Redesigning a minibinder against a C40 family peptidase

The target was a C40 family peptidase from Bacilli.

Target sequence, possibly one domain of the protein: MDGGNFHYGELISEYIGGSGANISGDFKIVLAEIEKYQGWPYKWGGKSPTQGFDCSGLTSWGLKQIGIDLPSYALSQYELTEPIDPSQAQPGDLIFFKGTYQSPDHISHVGFYIDENTMYDSENAGIGYHSWKTPYWQQHFAGIHRVKR

Starting minibinder: LSPRSRRLRDENERKLREIAERLGIRPFGIEPNLAPSDDDDDDDGLVFRGHTLRIDRNEVTDEQLARLRRAVMDEVGPHVEIVVEDR

Computed backbone of the complex, before any changes:
Amino acid sequence: MDGGNFHYGELISEYIGGSGANISGDFKIVLAEIEKYQGWPYKWGGKSPTQGFDCSGLTSWGLKQIGIDLPSYALSQYELTEPIDPSQAQPGDLIFFKGTYQSPDHISHVGFYIDENTMYDSENAGIGYHSWKTPYWQQHFAGIHRVKR
Amino acid sequence: LSPRSRRLRDENERKLREIAERLGIRPFGIEPNLAPSDDDDDDDGLVFRGHTLRIDRNEVTDEQLARLRRAVMDEVGPHVEIVVEDR
């Protein structure tokens, strides 16, 4: 890990993992797995710990740990999950963004919703907890979906 | 690539070069990541999905790298793989 990412990643992990956050048992399992990769660089086309992870590879891998198989492609994950009113979002829901590549309306990025300010995703800043309330992410916001069990 | 993919690729590369220059960083590689597509506008069957930026570990400081990651997120987007390696 680069020095800055290591320190930053440790702080965020302590905030979420140590506080007794209101996270369901199934998503706690997912989060425990994907936190192993916190601070890892974004890896285009990656969908496993051996390869590294892109955005949908991380969510696909995480959900696989609790027996949920979603394709490693953001648009497919969007189409296979149920839209939720964002005011009803819960940790472990998927948060989607559009137009980060391809056409402006193309679903192109996905992460795990954590709370009203925070997602867990793989992006160029690395794998970890990131604000989805930045101007960039707000401009690209495409909704929050719930994974069917 | 479709016309939109080509414009996005070229614009993002231009932004990446401008960011790197501003921060005193000389990447030894800036390469587009291309994936299969079935879109009618994709004349070679490919779509642009971001860049890989390759940086010599010996030519960048931790501070420059941190500034690079922030600027790339703000000005280009989330789909830039930044690889720091010995050249």

Every structure and binding outcome here was predicted by computation, and none came from an assay.

We begin with S5->N + D74->E, in the binder's first and second helices, for which predicted affinity was higher than for the starting design. Neither original residue had a stable contact with the target. Afterwards, N5 just grazed target Q102, and E74 did the same at target Y136. Both side chains were longer, so extra reach may have helped, but such faint contacts explained little. Both mutations were kept, and this variant became the parent, the design on which further changes were made.

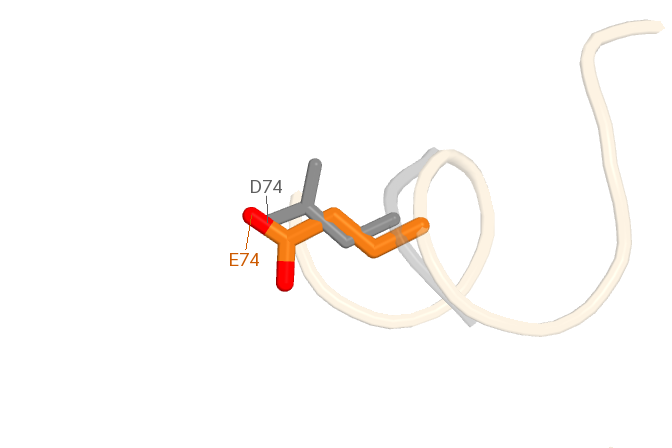
D74->E is shown with the old side chain in gray and the new one in orange; target residues, blue in other close-ups, are too distant to be drawn. Here and below, any dashes link polar atoms that lie close in one sampled model; only those that persist from model to model count as bonds in the text.

With R49->E + M73->K, the modelled interface deteriorated. On the binder's second strand, R49 had lain against target Y73 and Y101 and hydrogen-bonded to the former; glutamate kept Y101 and bonded to target W44 instead. In the second helix, M73 had nestled against target N124, Y136 and W137, which lysine exchanged for a salt bridge to E123 and contact with A125. The new polar interactions perhaps failed to repay the lost aromatic packing, and the parent stayed.

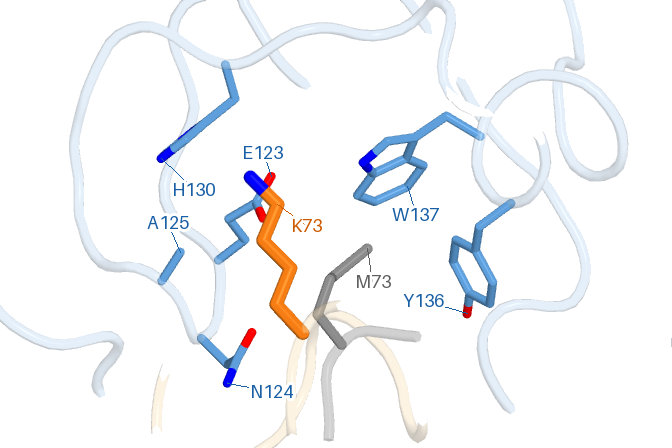
M73->K is shown with target E123, N124, A125, H130, Y136 and W137.

H79->N, in the loop after the binder's second helix, was predicted to weaken binding. Histidine had hydrogen-bonded to target Y42, T100 and the backbone of S108, while fitting among Y42, T100, Y101 and H109. Asparagine retained only the bond to T100 and the packing against Y101. In this parent, the smaller amide apparently could not do everything the ring had done, so histidine remained.

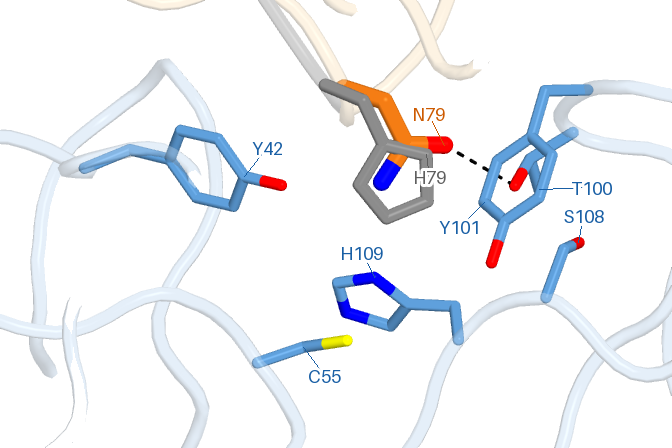
H79->N is shown among target Y42, C55, T100, Y101, S108 and H109.

L34->Q, on the binder's first strand, left predicted affinity essentially unchanged. Leucine had only brushed target W44, and glutamine did likewise. Exchanging a hydrophobic side chain for a polar one of similar size seemed to matter little at so marginal a contact, and the mutation was not adopted.

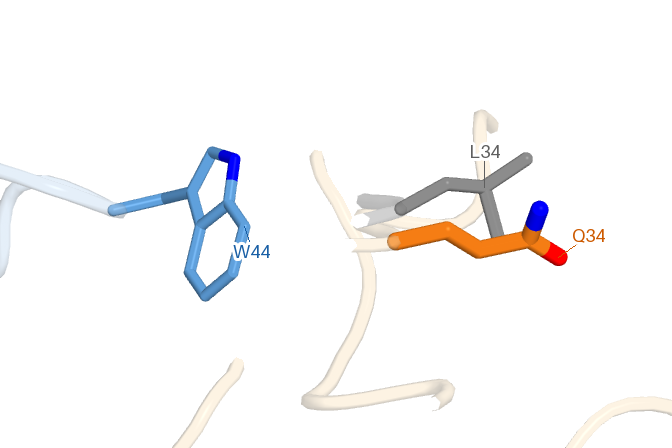
L34->Q is shown beside target W44.

The calculation strongly disfavored L8->K + P78->R. In the parent, L8 of the first helix rested on target Y101. The loop residue P78 sat among target T100, H109, E123, Y136 and W137, with a hydrogen bond between its backbone and that of N124. The variant could not be placed reliably on the target. A long, charged arginine may have been a poor substitute for a compact ring that restrains the backbone, although the lysine could also have been responsible.

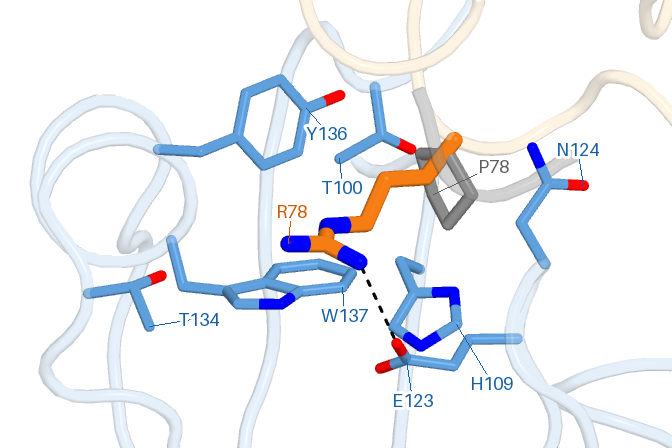
P78->R is shown with target T100, H109, E123, N124, T134, Y136 and W137.

For A35->Y, on the binder's first strand, predicted affinity was much lower. Alanine had made only glancing contact with target W44, and with tyrosine no dependable binding arrangement emerged. Losing so light a contact hardly explained the result. More plausibly, there was no room for a large ring, either at the interface or within the binder's own fold.

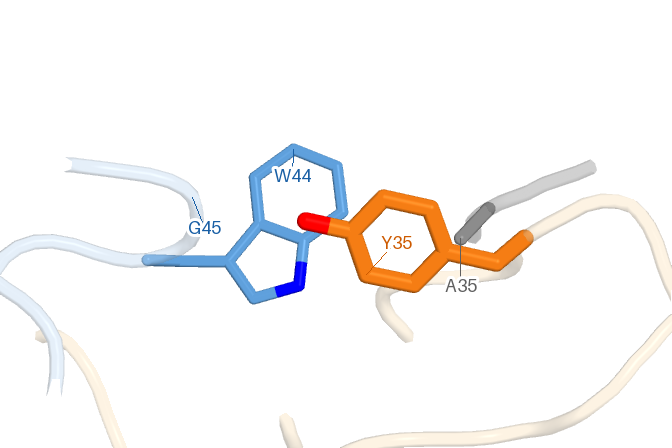
A35->Y is shown next to target W44 and G45.

Back in the binder's loop, H79->T was expected to reduce affinity sharply. The complex became too uncertain to say what replaced histidine's hydrogen bonds to target Y42, T100 and S108. Threonine can form hydrogen bonds too, but it is short and branches next to the backbone, so it may have lacked the reach or shape for this site.

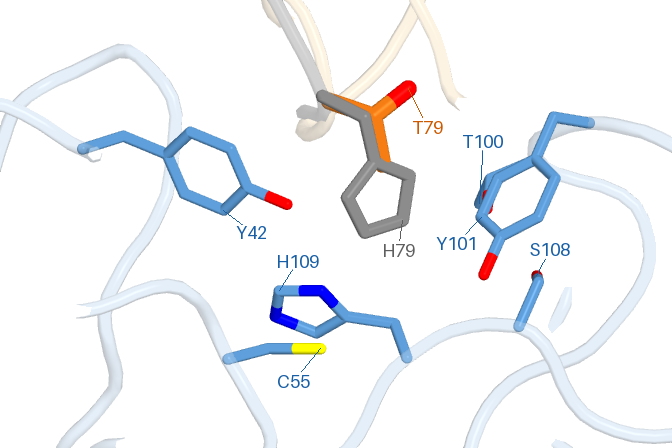
H79->T is shown among target Y42, C55, T100, Y101, S108 and H109.

The pair A35->V + E81->L was also heavily disfavored by the calculation. On the binder's third strand, E81 had formed a salt bridge with target K43, hydrogen-bonded to the backbone of W44 and leaned against Y42 and K43. A leucine side chain could supply neither polar interaction, while valine added bulk at binder position 35. Either might have done the damage, and there was no trustworthy model of the complex to distinguish them.

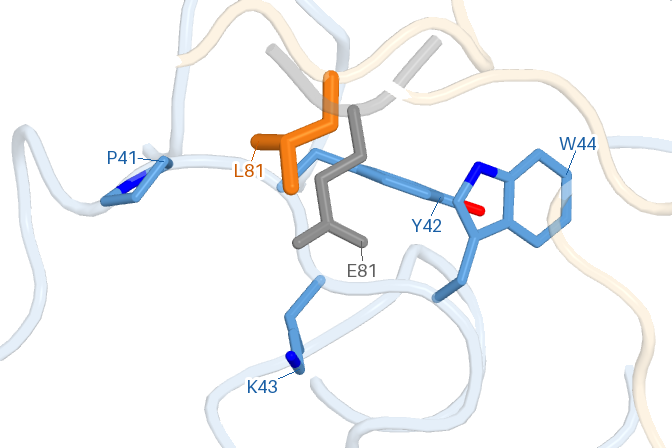
E81->L is shown with target P41, Y42, K43 and W44.

L8->A + L34->N lowered predicted affinity. Alanine at binder position 8 touched target Q102 instead of Y101, and binder V47 lost its own contact with Q102. Asparagine at position 34 skimmed target W44, much as leucine had. Since glutamine had been tolerated there, the loss of leucine against the Y101 ring seemed the likelier cause, though the pair did not isolate it. The parent still carried only the first two mutations.

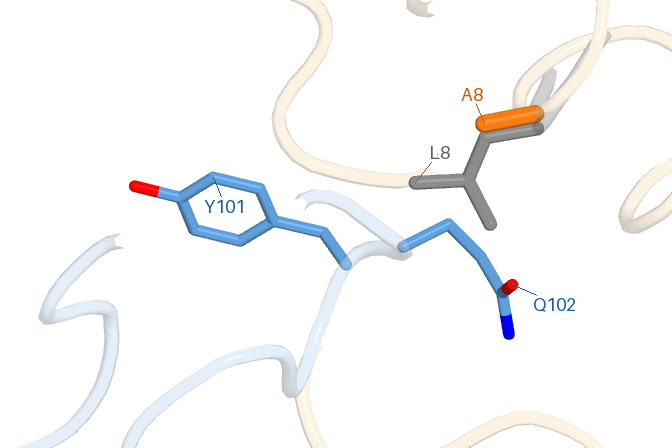
L8->A is shown beside target Y101 and Q102.

M73->R, in the binder's second helix, was predicted to strengthen binding greatly. Methionine had offered packing against target N124, Y136 and W137. Arginine formed a salt bridge with E123, hydrogen-bonded to the backbone of S131 and lay against H130 and W137, while its own backbone bonded to W137. Nearby, binder R69 and V72 gained contacts with target N124, and binder E74 bonded to target T134, although binder R49 and G77 lost hydrogen bonds. Arginine probably suited this mixed acidic and aromatic patch because it combined charge with a flat surface for packing. This variant became the parent.

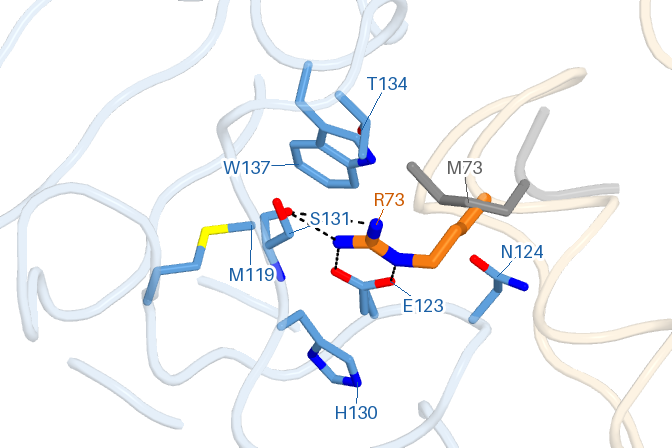
M73->R is shown with target M119, E123, N124, H130, S131, T134 and W137.

Against that new parent, L34->Y + E81->N made the modelled interface deteriorate badly. Neither new residue held a consistent contact with the target. The salt bridge to target K43 and the bond to the W44 backbone disappeared, and binder N33 and R49 came away from target W44 and Y101, respectively. Asparagine is shorter than glutamate and uncharged, which could account for the losses at position 81, but the tyrosine may have contributed.

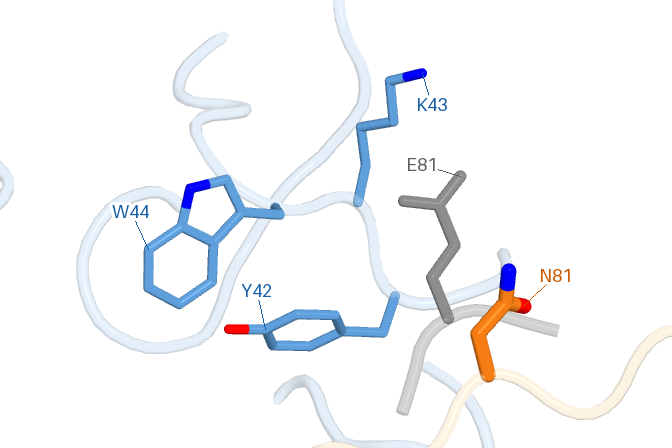
E81->N is shown with target Y42, K43 and W44.

With R73->K, in the binder's second helix, predicted affinity fell steeply. The positive charge was preserved, yet the binder no longer had a well-defined position on the target. Lysine had reached target E123 in an earlier variant that was also disfavored, so charge alone appeared insufficient. Arginine's broad guanidinium group may have been needed to engage E123 and the S131 backbone while packing beside the aromatic rings.

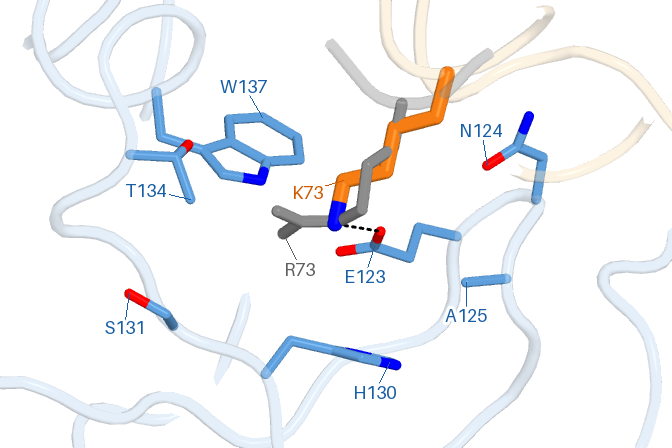
R73->K is shown with target E123, N124, A125, H130, S131, T134 and W137.

One residue earlier in that helix, V72->L was expected to reduce affinity substantially. Valine had fitted against target N124, whereas leucine hardly met it. The backbone hydrogen bond to N124 shifted from binder R69 to G77, and binder P78 lost contact with target Y136. Despite new contacts between the first helix and target Q102, the longer side chain seemed to upset a close fit around N124.

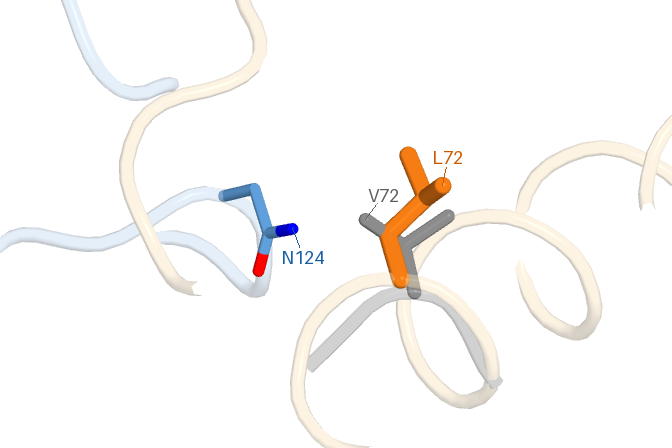
V72->L is shown beside target N124.

N5->S + R49->Y gave a much lower predicted affinity. Restoring serine at binder position 5 left the faint contact with target Q102 as it was. Tyrosine at position 49 kept target Y101 but traded target Y73 for W44. Meanwhile, binder N33 lost its packing against W44, and binder E81 lost its bond to that residue's backbone. The new ring may have displaced useful interactions around the tryptophan, although it was not tested alone.

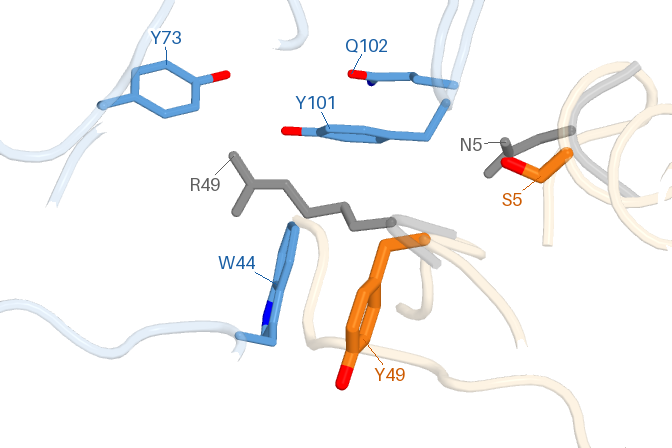
N5->S + R49->Y is shown with target W44, Y73, Y101 and Q102.

E74->K + P78->V was predicted to weaken binding severely. In the parent, binder E74 touched and hydrogen-bonded to target T134, and P78 occupied the site lined by target T100, H109, E123, Y136 and W137. The variant's contacts could not be assigned with confidence. Reversing the charge in the helix and removing the loop's proline were both plausible causes, and neither change was kept.

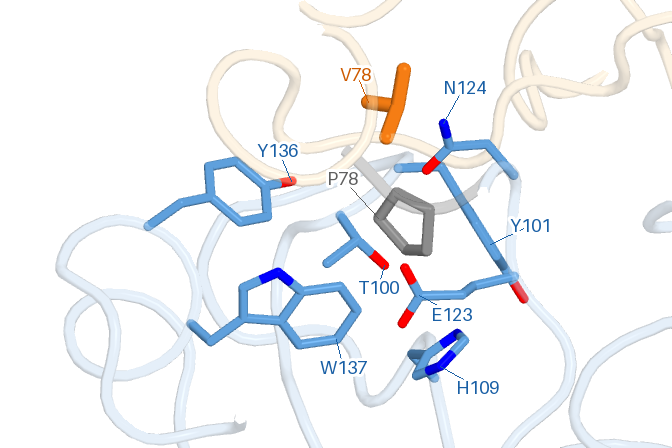
P78->V is shown with the variant laid onto the parent's pose, near target T100, Y101, H109, E123, N124, Y136 and W137.

On the binder's third strand, V80->Y caused a large deterioration in the modelled interface. Valine had lightly touched target Y42 and N124, and tyrosine kept only a slight contact with N124. The clearer losses were elsewhere: binder R69 gave up its hydrogen bonds with N124, and binder N33 left target W44. The bulky ring presumably shifted its surroundings without finding a useful site of its own.

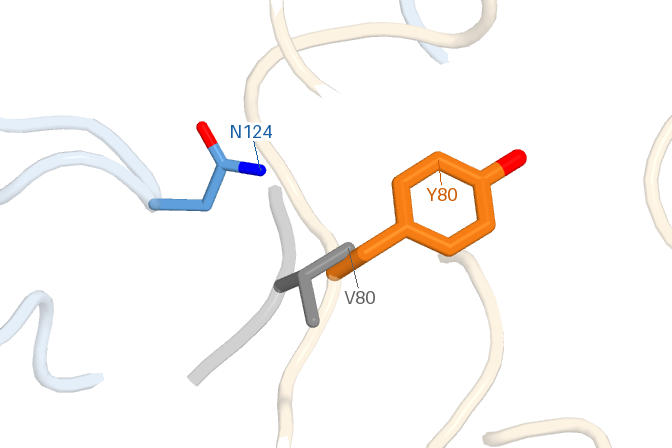
V80->Y is shown beside target N124.

N33->S, on the binder's first strand, was disfavored by the calculation. Serine still lay against target W44, as asparagine had. Binder H79 and E81 now touched W44 as well, while E81 lost its packing with target Y42. These modest rearrangements offered no clear explanation, and the parent kept its asparagine.

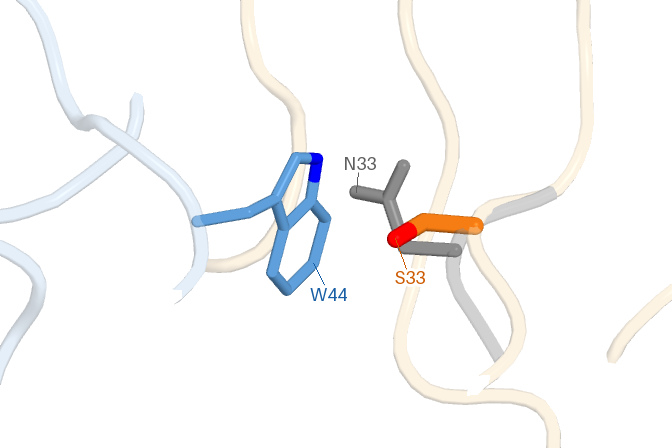
N33->S is shown beside target W44.

R69->M + H79->N was expected to enhance affinity. In the binder's second helix, methionine gave up arginine's bond to the backbone of target N124, but kept its own backbone bond to N124 and the contact with A125. It also reached target Y8 and I12, a surface suited to a flexible, nonpolar side chain, and binder D62 gained contact with target L11. In the loop, N79 held on to target T100, Y101 and S108 but lost Y42 and H109.

Because H79->N alone had been disfavored, it was tempting to credit the methionine. That test had used an earlier parent, however, and there asparagine had lacked the bond to S108, so the contributions remained unresolved. Both mutations passed into the new parent.

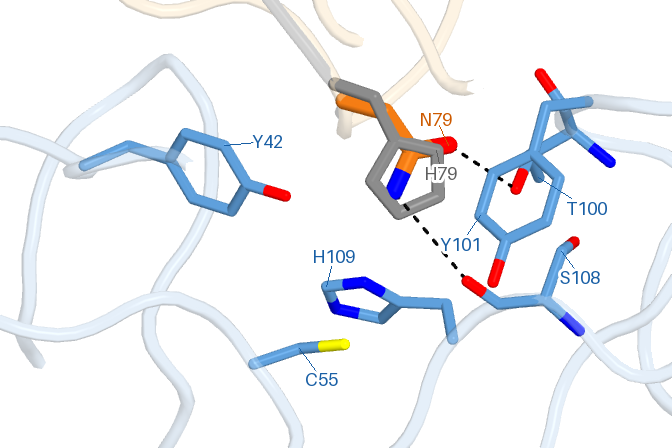
H79->N is shown with target Y42, C55, T100, Y101, S108 and H109.

With V80->D + D86->Y, predicted affinity was far lower. Binder V80 had been on the fringe of target Y42 and N124, and D86, in the loop at the binder's C-terminal end, had no persistent target contact. The variant yielded no reliable complex, so contacts could not settle the cause. Aspartate is generally less suited to a strand than valine and is costly to bury, but an effect of the tyrosine could not be excluded.

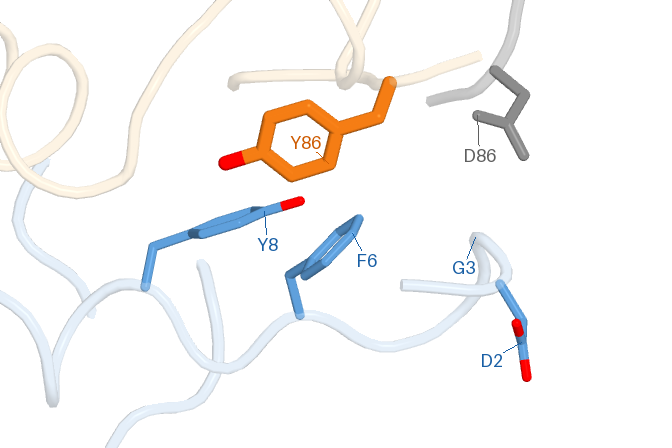
D86->Y is shown with the variant laid onto the parent's pose, near target D2, G3, F6 and Y8.

The best design overall was therefore the parent carrying S5->N + R69->M + M73->R + D74->E + H79->N. Its predicted affinity was much higher than that of the starting design, and its interface was modelled with confidence.

Final minibinder: LSPRNRRLRDENERKLREIAERLGIRPFGIEPNLAPSDDDDDDDGLVFRGHTLRIDRNEVTDEQLARLMRAVREEVGPNVEIVVEDR

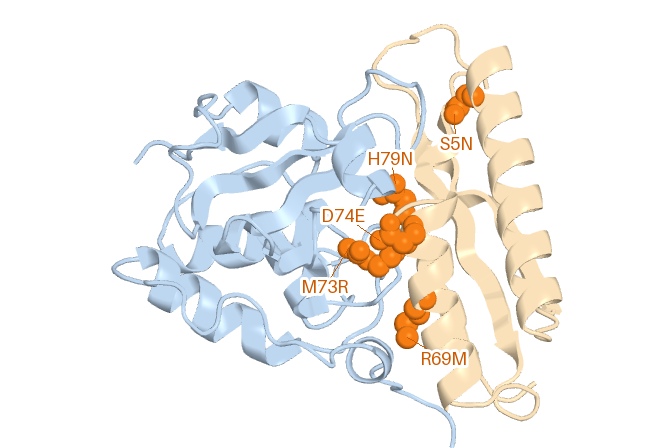
The whole final complex is shown with the target in pale blue, the binder in pale orange and the side chains that differ from the start as orange spheres.

So what did this target want from a binder? The predictions most clearly favored arginine at binder position 73, where it joined target E123, S131 and W137. Around it they favored a compact valine at 72 against target N124 and, as members of paired changes, a nonpolar methionine at 69 against target Y8 and I12 and a glutamate at 74 within reach of target T134. In the following loop, the favored designs kept proline at 78 and a side chain at 79 able to hydrogen-bond to target T100 and S108: histidine, or asparagine in the company of M69 and R73.

Elsewhere on the binder, the favored designs kept an acidic E81 for target K43 and the W44 backbone, N33 against W44, a hydrophobic L8 against Y101, and the long R49 side chain across target Y73 and Y101. The evidence for positions 8, 49, 78 and 81 came only from paired mutations and was correspondingly less certain. The predictions argued against lysine at 73, threonine at 79, serine at 33, and extra bulk at 35, 72 or 80, even where the original residue had scarcely touched the target.